# Mutating a nanobody against ferredoxin-thioredoxin reductase

The target is the catalytic chain of ferredoxin-thioredoxin reductase from Synechocystis sp.

Target sequence: MTSSDTQNNKTLAAMKNFAEQYAKRTDTYFCSDLSVTAVVIEGLARHKEELGSPLCPCRHYEDKEAEVKNTFWNCPCVPMRERKECHCMLFLTPDNDFAGDAQDIPMETLEEVKASMA

Starting nanobody, numbered sequentially rather than by an antibody scheme: QWQLVESGGGLVQAGGSLRLSCTASGFTVSKSFMGWYRQTAGNEREWVALIAISGSTRYADSVKGRFTISRDNAKNTVYLQMNSLKPEDTAVYYCTALVLDYKEYGVDQYWGQGTPVTVSS

Structure prediction before any mutation:
């Protein structure tokens, strides 16, 4: 089973659960269009599978393995933990223009986005 | 390269209309969360209108009923139809997009260069 084309539903479900719990704990919300949320959660799951940690998928890295060991951009990244700044638009404060009212995302939505990414 | 280009700004009398255009290259507007912001000198950009990937629209209270955001997928373009213009609408208008990168599994925000709109009384 190759890692580049294969999604592990167990890892995807774990990243979904993490995102939902973290949003609730931090009083942040998913984007008003959950397709944005789904792409980011898929990216976290792929990085978790490939690198062993959920390195932020929305940044350009020269060396992802070094960044994982650095920990700064492992989700929830330092900017998010310290200032509630999520550059992926995954965890949004209520006053953010792109924030929706949801802190949950159906597994079906993640599966639909995953299928369109193939 | 991913790029947004605005056009359609200009000088118009109060009560008049303008239509702004924002054409994307390098990505598809129908798969992006698009919007219009505006900025006056010395102030932060303020949102005006947003159109989600689903097609749902939202508007700032100051423009509701007067402005309409729409998209033409065949032309890869988002529009802002501005009716009943007021001097308070004078600003530089910027198009923005949250672009979903299905190859790199990320989301990025892009901005256009801006198109100035002046509404004279």
């Amino acid at each position: 089973m190759t890692s580049s084309d294969t999604q592990n539903n167990k890892t995807l479900a774990a990243m979904k659960n993490f995102a939902e719990q973290y949003a609730k704990r931090t009083d942040t919300y998913f984007c008003s269009d959950l397709s944005v949320t789904a792409v980011v959660i898929e990216g976290l799951a792929r990085h978790k599978e490939e690198l062993g940690s959920p390195l932020c998928p929305c940044r350009h890295y020269e060396d992802k393995e070094a960044e994982v060991k650095n920990t700064f951009w492992n989700c929830p990244c330092v900017p998010m933990r310290e200032r509630k700044e999520c550059h992926c638009m995954l965890f949004l404060t209520p006053d953010n223009d792109f924030a929706g009212d949801a802190q949950d995302i159906p597994m079906e939505t993640l599966e639909e986005v995953k299928a369109s990414m193939a | 390269q991913w790029q947004l280009v605005e056009s359609g700004g200009g000088l118009v009398q109060a009560g008049g209309s303008l239509r702004l255009s924002c054409t994307a290259s390098g990505f598809t507007v129908s798969k992006s969360f698009m919007g219009w912001y505006r900025q006056t000198a010395g102030n932060e950009r303020e949102w005006v209108a947003l159109i989600a990937i689903s097609g749902s629209t939202r508007y700032a209270d100051s423009v509701k009923g007067r402005f309409t955001i729409s998209r033409d997928n065949a032309k890869n373009t988002v529009y802002l139809q501005m009716n009943s213009l007021k001097p308070e609408d004078t600003a530089v208008y910027y198009c923005t997009a949250l672009v979903l990168d299905y190859k790199e599994y990320g989301v990025d925000q892009y901005w256009g260069q801006g198109t100035p709109v002046t509404v004279s009384s």

All structures and outcomes here are computed predictions, plausible but untested by experiment.

Variant 1. I53T changes a CDR2 isoleucine that rests against target D33 and forms a backbone hydrogen bond with it. With this mutation, the modelled complex appears more stable than the starting one, and the variant becomes the current lead. Threonine keeps the backbone bond and adds hydrogen bonds to target D33 and S35, although binder S54 loses its own bond to D33. A small hydroxyl-bearing side chain probably suits this polar patch better than a hydrocarbon does.

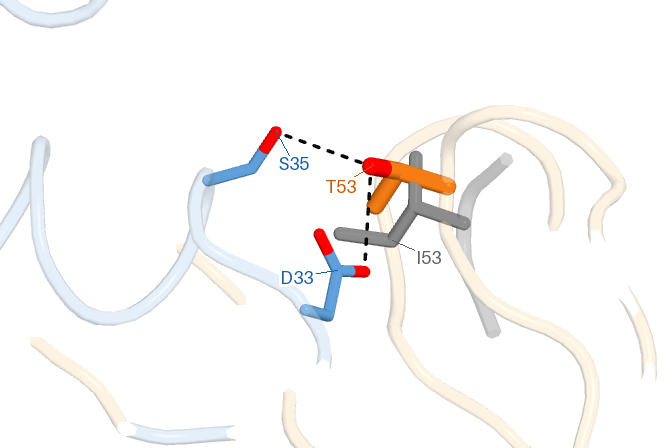
I53T beside target D33 and S35, with the old side chain gray, the new one orange and target residues blue. Each close-up shows one of several predicted models, with close polar atoms joined by dashes; the description keeps to bonds found in a majority of the models.

Variant 2. E104D shortens a CDR3 glutamate that forms a salt bridge with target R46. The prediction is that this probably weakens binding, so the current lead stays. Aspartate only grazes target R46 and P57. It carries the same charge but, being a methylene shorter, seems unable to hold the bridge.

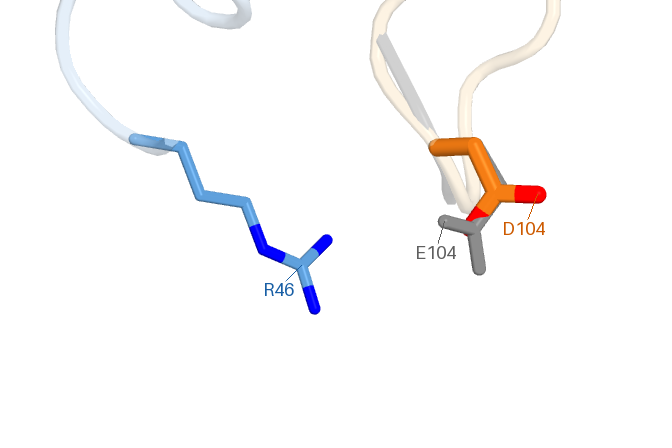
E104D beside target R46.

Variant 3. F33L replaces a CDR1 ring lying against target C31, D33, V36 and F98. If it is introduced, binding is expected to stay about the same, and it is not carried forward. Leucine loses target C31 but keeps the other partners, while new contacts appear elsewhere, including a salt bridge from binder E104 to target K64. Aromaticity itself seems dispensable here.

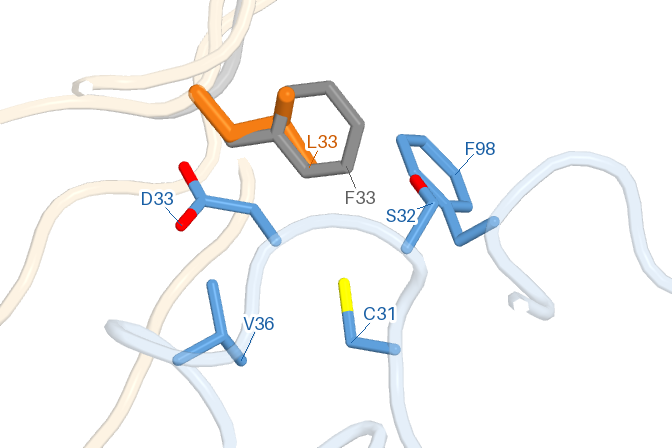
F33L among target C31, S32, D33, V36 and F98.

Variant 4. G106V adds a branched side chain to a CDR3 glycine that only brushes target V39, P57 and C58. Relative to the current lead, it seems to strongly disfavor complex formation in the model, and it is dropped. The binder can no longer be placed reliably, so there are no new contacts to read. Valine may crowd the site or prevent a backbone shape the loop needs.

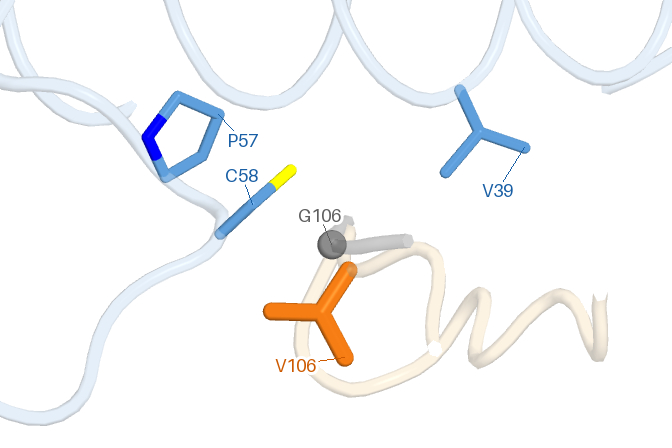
G106V near target V39, P57 and C58.

Variant 5. T28S, K31N and F33L come together in CDR1. Binder T28 and K31 have no lasting contact with the target, whereas F33 meets target C31, D33, V36 and F98. The predicted result is a probable wash, and the current lead stands. S28 and N31 also stay unengaged, and L33 touches target D33 and F98. This fits mild changes being tolerated away from the interface, with leucine again standing in for the ring.

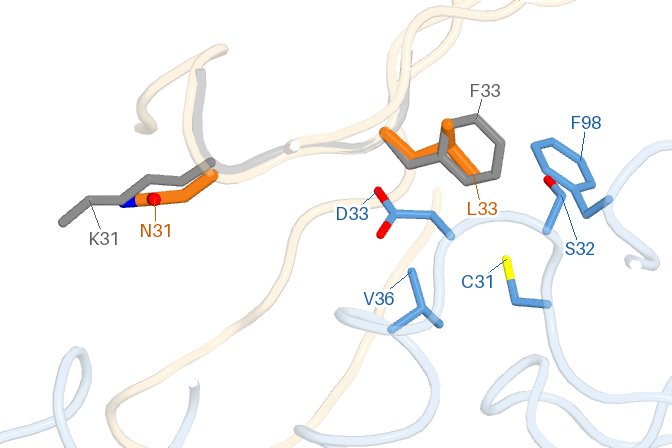
F33L and K31N, shown with target C31, S32, D33, V36 and F98.

Variant 6. F33K puts a flexible, positively charged side chain where the ring contacts target C31, D33, V36 and F98. Carrying it, the computed complex appears far less stable than the current lead, so F33 remains. No dependable binding arrangement emerges. Although target D33 offers an opposite charge, burying lysine beside the nonpolar V36 and F98 likely costs more than that pairing could repay.

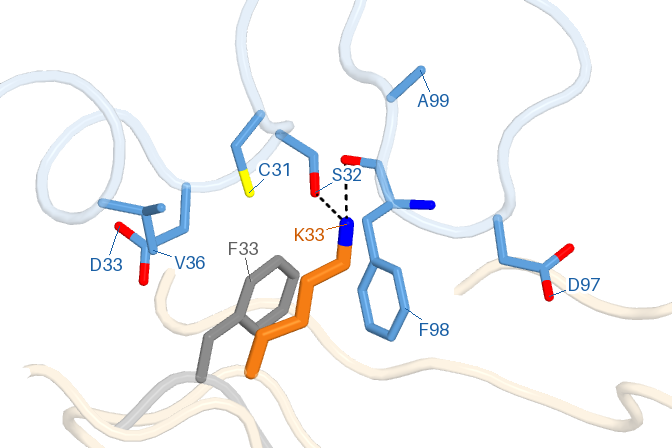
F33K amid target residues including D33, V36, D97 and F98.

Variant 7. F33L is combined with L100I and G106S in CDR3. Binder F33 covers the patch around target F98, L100 lies on target S35, V36 and V39, and G106 skims target V39, P57 and C58. The set leaves predicted binding essentially unchanged and is not kept. L33 loses target C31 and V36, I100 retains leucine's partners, and S106 settles against target C58. Gains and losses may be cancelling, so a neutral total does not show that each mutation is harmless.

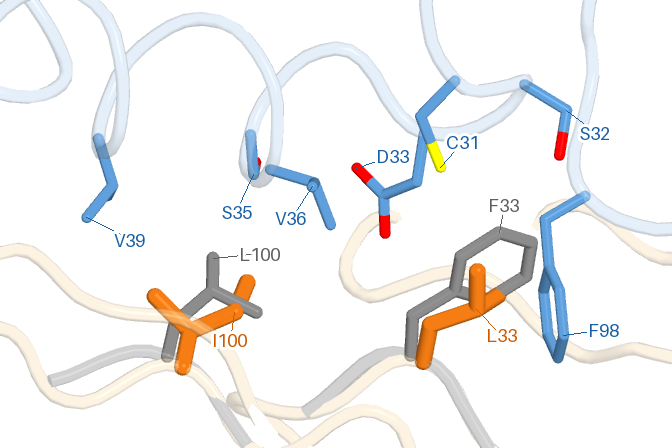
F33L and L100I with target residues including D33, S35, V36, V39 and F98.

Variant 8. L100I now comes alone, changing the leucine on target S35, V36 and V39. If it enters the binder, binding is predicted to weaken greatly, so the current lead is retained. The model finds no trustworthy placement. Isoleucine branches closer to the backbone and may fit this helix poorly. The comparison with variant 7 suggests that F33L, G106S or both compensate there.

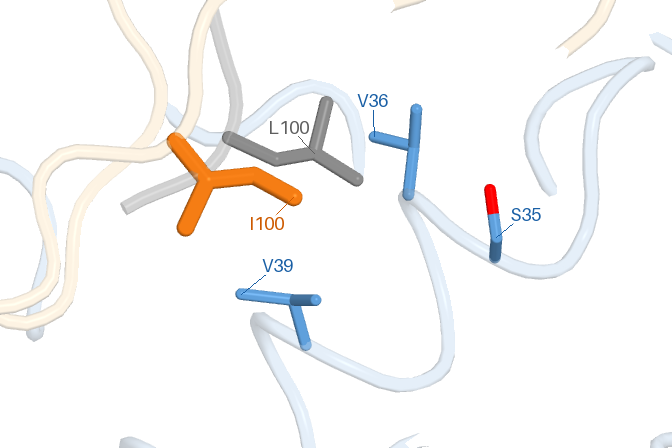
L100I against target S35, V36 and V39.

Variant 9. Q109H alters a CDR3 glutamine in faint contact with target M89 and F98. Compared with the current lead, it seems to leave modelled complex formation unaffected and is not adopted. Histidine sits more fully against both residues, plausibly helped by its flat ring. Closer contact, however, need not bring a net gain.

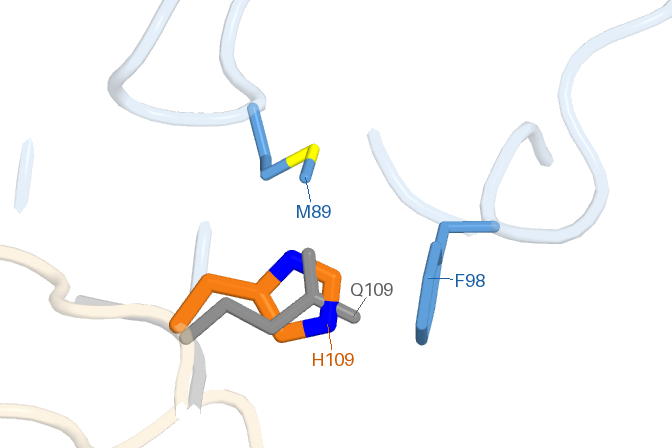
Q109H beside target M89 and F98.

Variant 10. Y102H, E104Y and Y105K change CDR3 together. Binder Y102 leans on target V39, V113 and M117, E104 pairs with target R46, and Y105 covers target E42, G43, R46 and M117. The prediction is a large impairment, and none is carried forward. No reliable complex is obtained. Losing both tyrosines' packing and the salt bridge, while placing lysine near target R46, could all contribute, but no single mutation can be blamed.

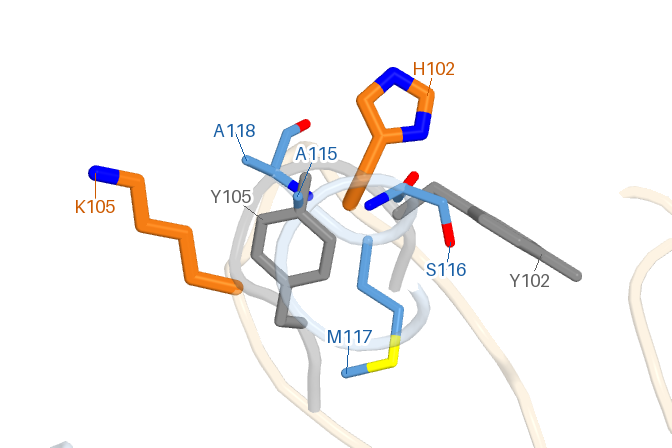
Y102H and Y105K near target A115, S116, M117 and A118, with the old binder laid onto the new pose.

Variant 11. F33S swaps the ring on target C31, D33, V36 and F98 for a small polar group. With serine there, the predicted complex appears much less stable than the current lead, and the variant is discarded. S33 hydrogen-bonds to target D33 but reaches none of the ring's other partners, and binder L100 loses target S35 and V36. Taken with leucine and lysine, this suggests that the position needs nonpolar bulk, which a hydrogen bond does not replace.

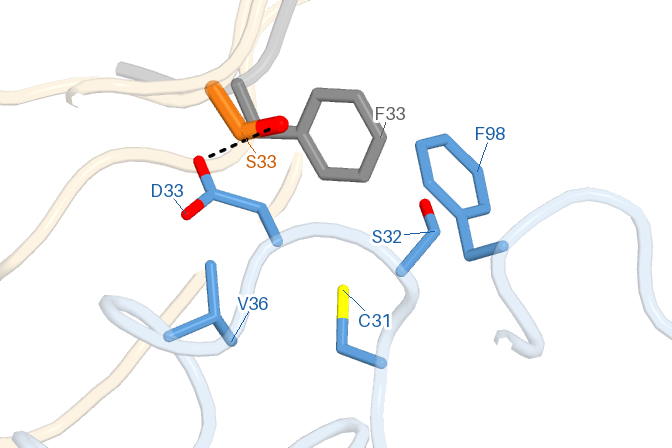
F33S among target C31, S32, D33, V36 and F98.

Variant 12. K103R, G106S and D108H all fall in CDR3. Binder K103 grazes target R46 and M117, G106 brushes target V39, P57 and C58, and D108 has no consistent partner. Together they strengthen predicted binding, and all three join I53T in the current lead. R103 makes a backbone hydrogen bond to target R46, while S106 and H108 both rest on target C58. Loosely engaged parts of the loop probably gain a firmer footing, though the credit cannot be divided among the mutations.

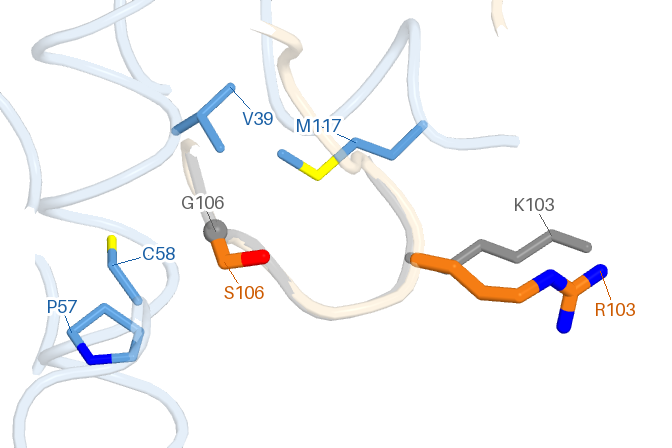
G106S and K103R with target V39, P57, C58 and M117.

Variant 13. L100I is tried in this new background, where leucine still contacts target S35, V36 and V39. If it is introduced, binding is expected to weaken, so L100 stays. Isoleucine touches the same residues, but binder V107 loses target V40, as in variant 7. The altered branching may disturb neighboring packing, at a cost that depends on the surrounding sequence. Binder E104 regains its bridge to target R46, absent in the current lead, without rescuing the variant.

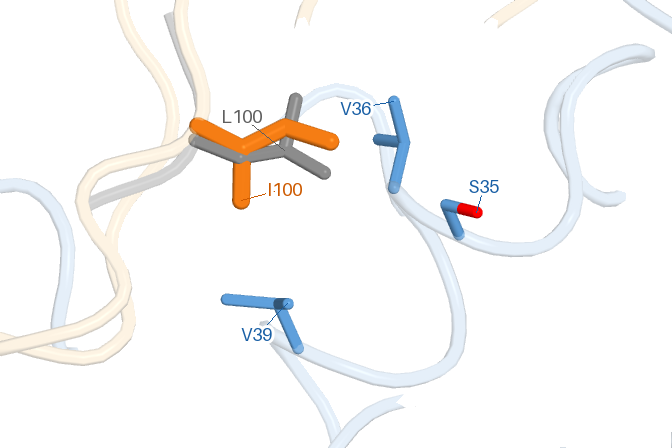
L100I beside target S35, V36 and V39.

Variant 14. A52K lengthens a CDR2 alanine that touches target D33. Relative to the current lead, computed complex formation seems unaffected, and alanine is kept. Lysine contacts target S32 and D33 and hydrogen-bonds to the S32 backbone. Meanwhile binder L50 loses target F98, and binder R58 loses its bond to the backbone of target D97. The new interactions may simply offset the lost ones.

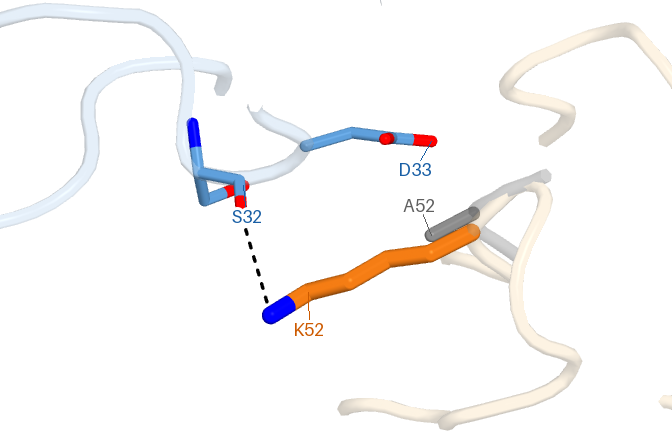
A52K beside target S32 and D33.

Variant 15. Y105L replaces the CDR3 tyrosine lying across target E42, G43, R46 and M117. The prediction is an improvement, and the mutation enters the current lead. Leucine keeps all those partners, and binder Y102 now also reaches target S116. A smaller nonpolar side chain may let the loop sit more snugly against the helices, although such similar contacts explain the gain only in part.

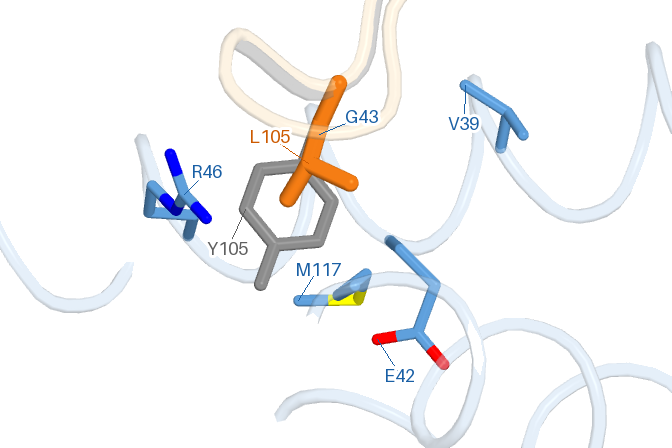
Y105L among target V39, E42, G43, R46 and M117.

Variant 16. F33L is applied to the updated lead, whose ring still meets target C31, D33, V36 and F98. Carrying it, the modelled complex appears about as stable as the current lead, which is retained. Leucine holds target D33 and F98, binder Q109 gains contact with F98, and binder Y102 loses target S116. Leucine again seems to supply enough nonpolar bulk without offering an advantage.

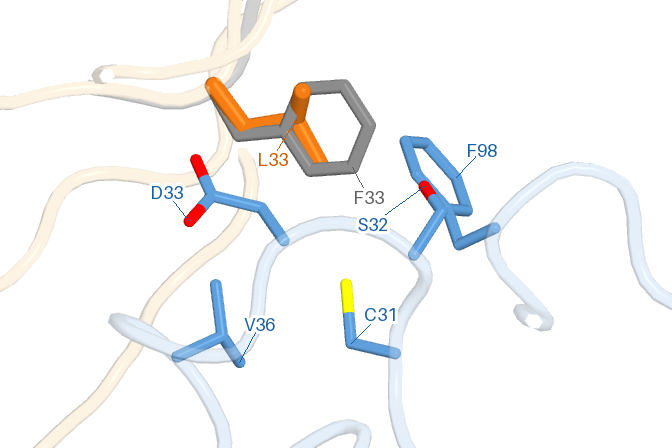
F33L with target C31, S32, D33, V36 and F98.

Variant 17. S106W exchanges the CDR3 serine on target C58 for tryptophan. It sharply weakens predicted binding and is rejected. The model cannot settle on a placement for the binder. Since valine also fares badly here while glycine and serine are accommodated, the likeliest reason is limited room.

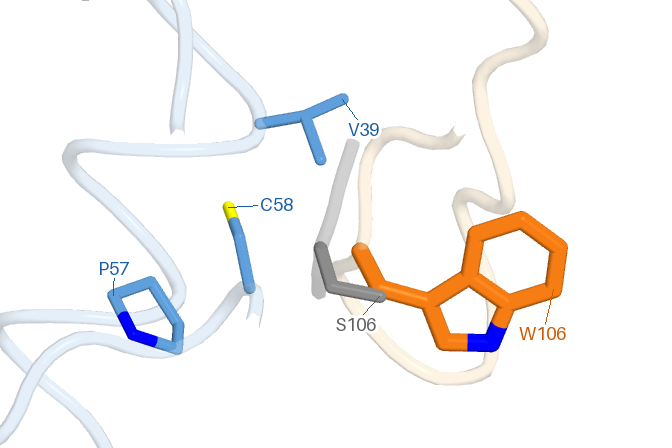
S106W near target V39, P57 and C58.

The best design overall is variant 15, carrying I53T, K103R, Y105L, G106S and D108H. It is predicted to bind far better than the starting nanobody, and its interface is modelled with confidence.

Final sequence: QWQLVESGGGLVQAGGSLRLSCTASGFTVSKSFMGWYRQTAGNEREWVALIATSGSTRYADSVKGRFTISRDNAKNTVYLQMNSLKPEDTAVYYCTALVLDYRELSVHQYWGQGTPVTVSS

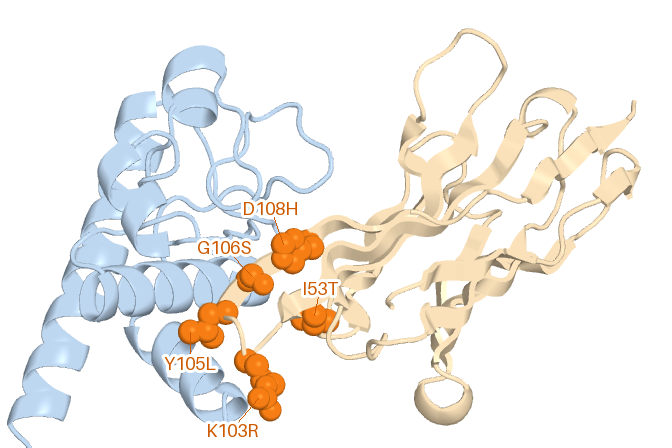
The whole final complex, with the target pale blue, the binder pale orange and side chains that differ from the start as orange spheres.

The predictions favor a binder that covers the target's nonpolar surface and supplies hydrogen bonds around it. Binder position 33 needs a sizeable hydrophobic residue, phenylalanine or leucine, facing target F98. Binder L50 and L98 also meet F98, while L100 and V107 line the target helix from S35 to V40, and Y102 spans target V39 and M117. At binder position 105, leucine is preferred to tyrosine. Among polar contacts, threonine at position 53 suits target D33 and S35, and binder Y37 and R58, never varied here, hydrogen-bond to target D97. Binder R103, S106 and H108 are favored as a group, engaging target R46 and C58.

The same predictions argue against lysine or serine at binder position 33, valine or tryptophan at 106, isoleucine at 100, and the combination of Y102H, E104Y and Y105K. Shortening binder E104 is probably also best avoided where it bridges to target R46.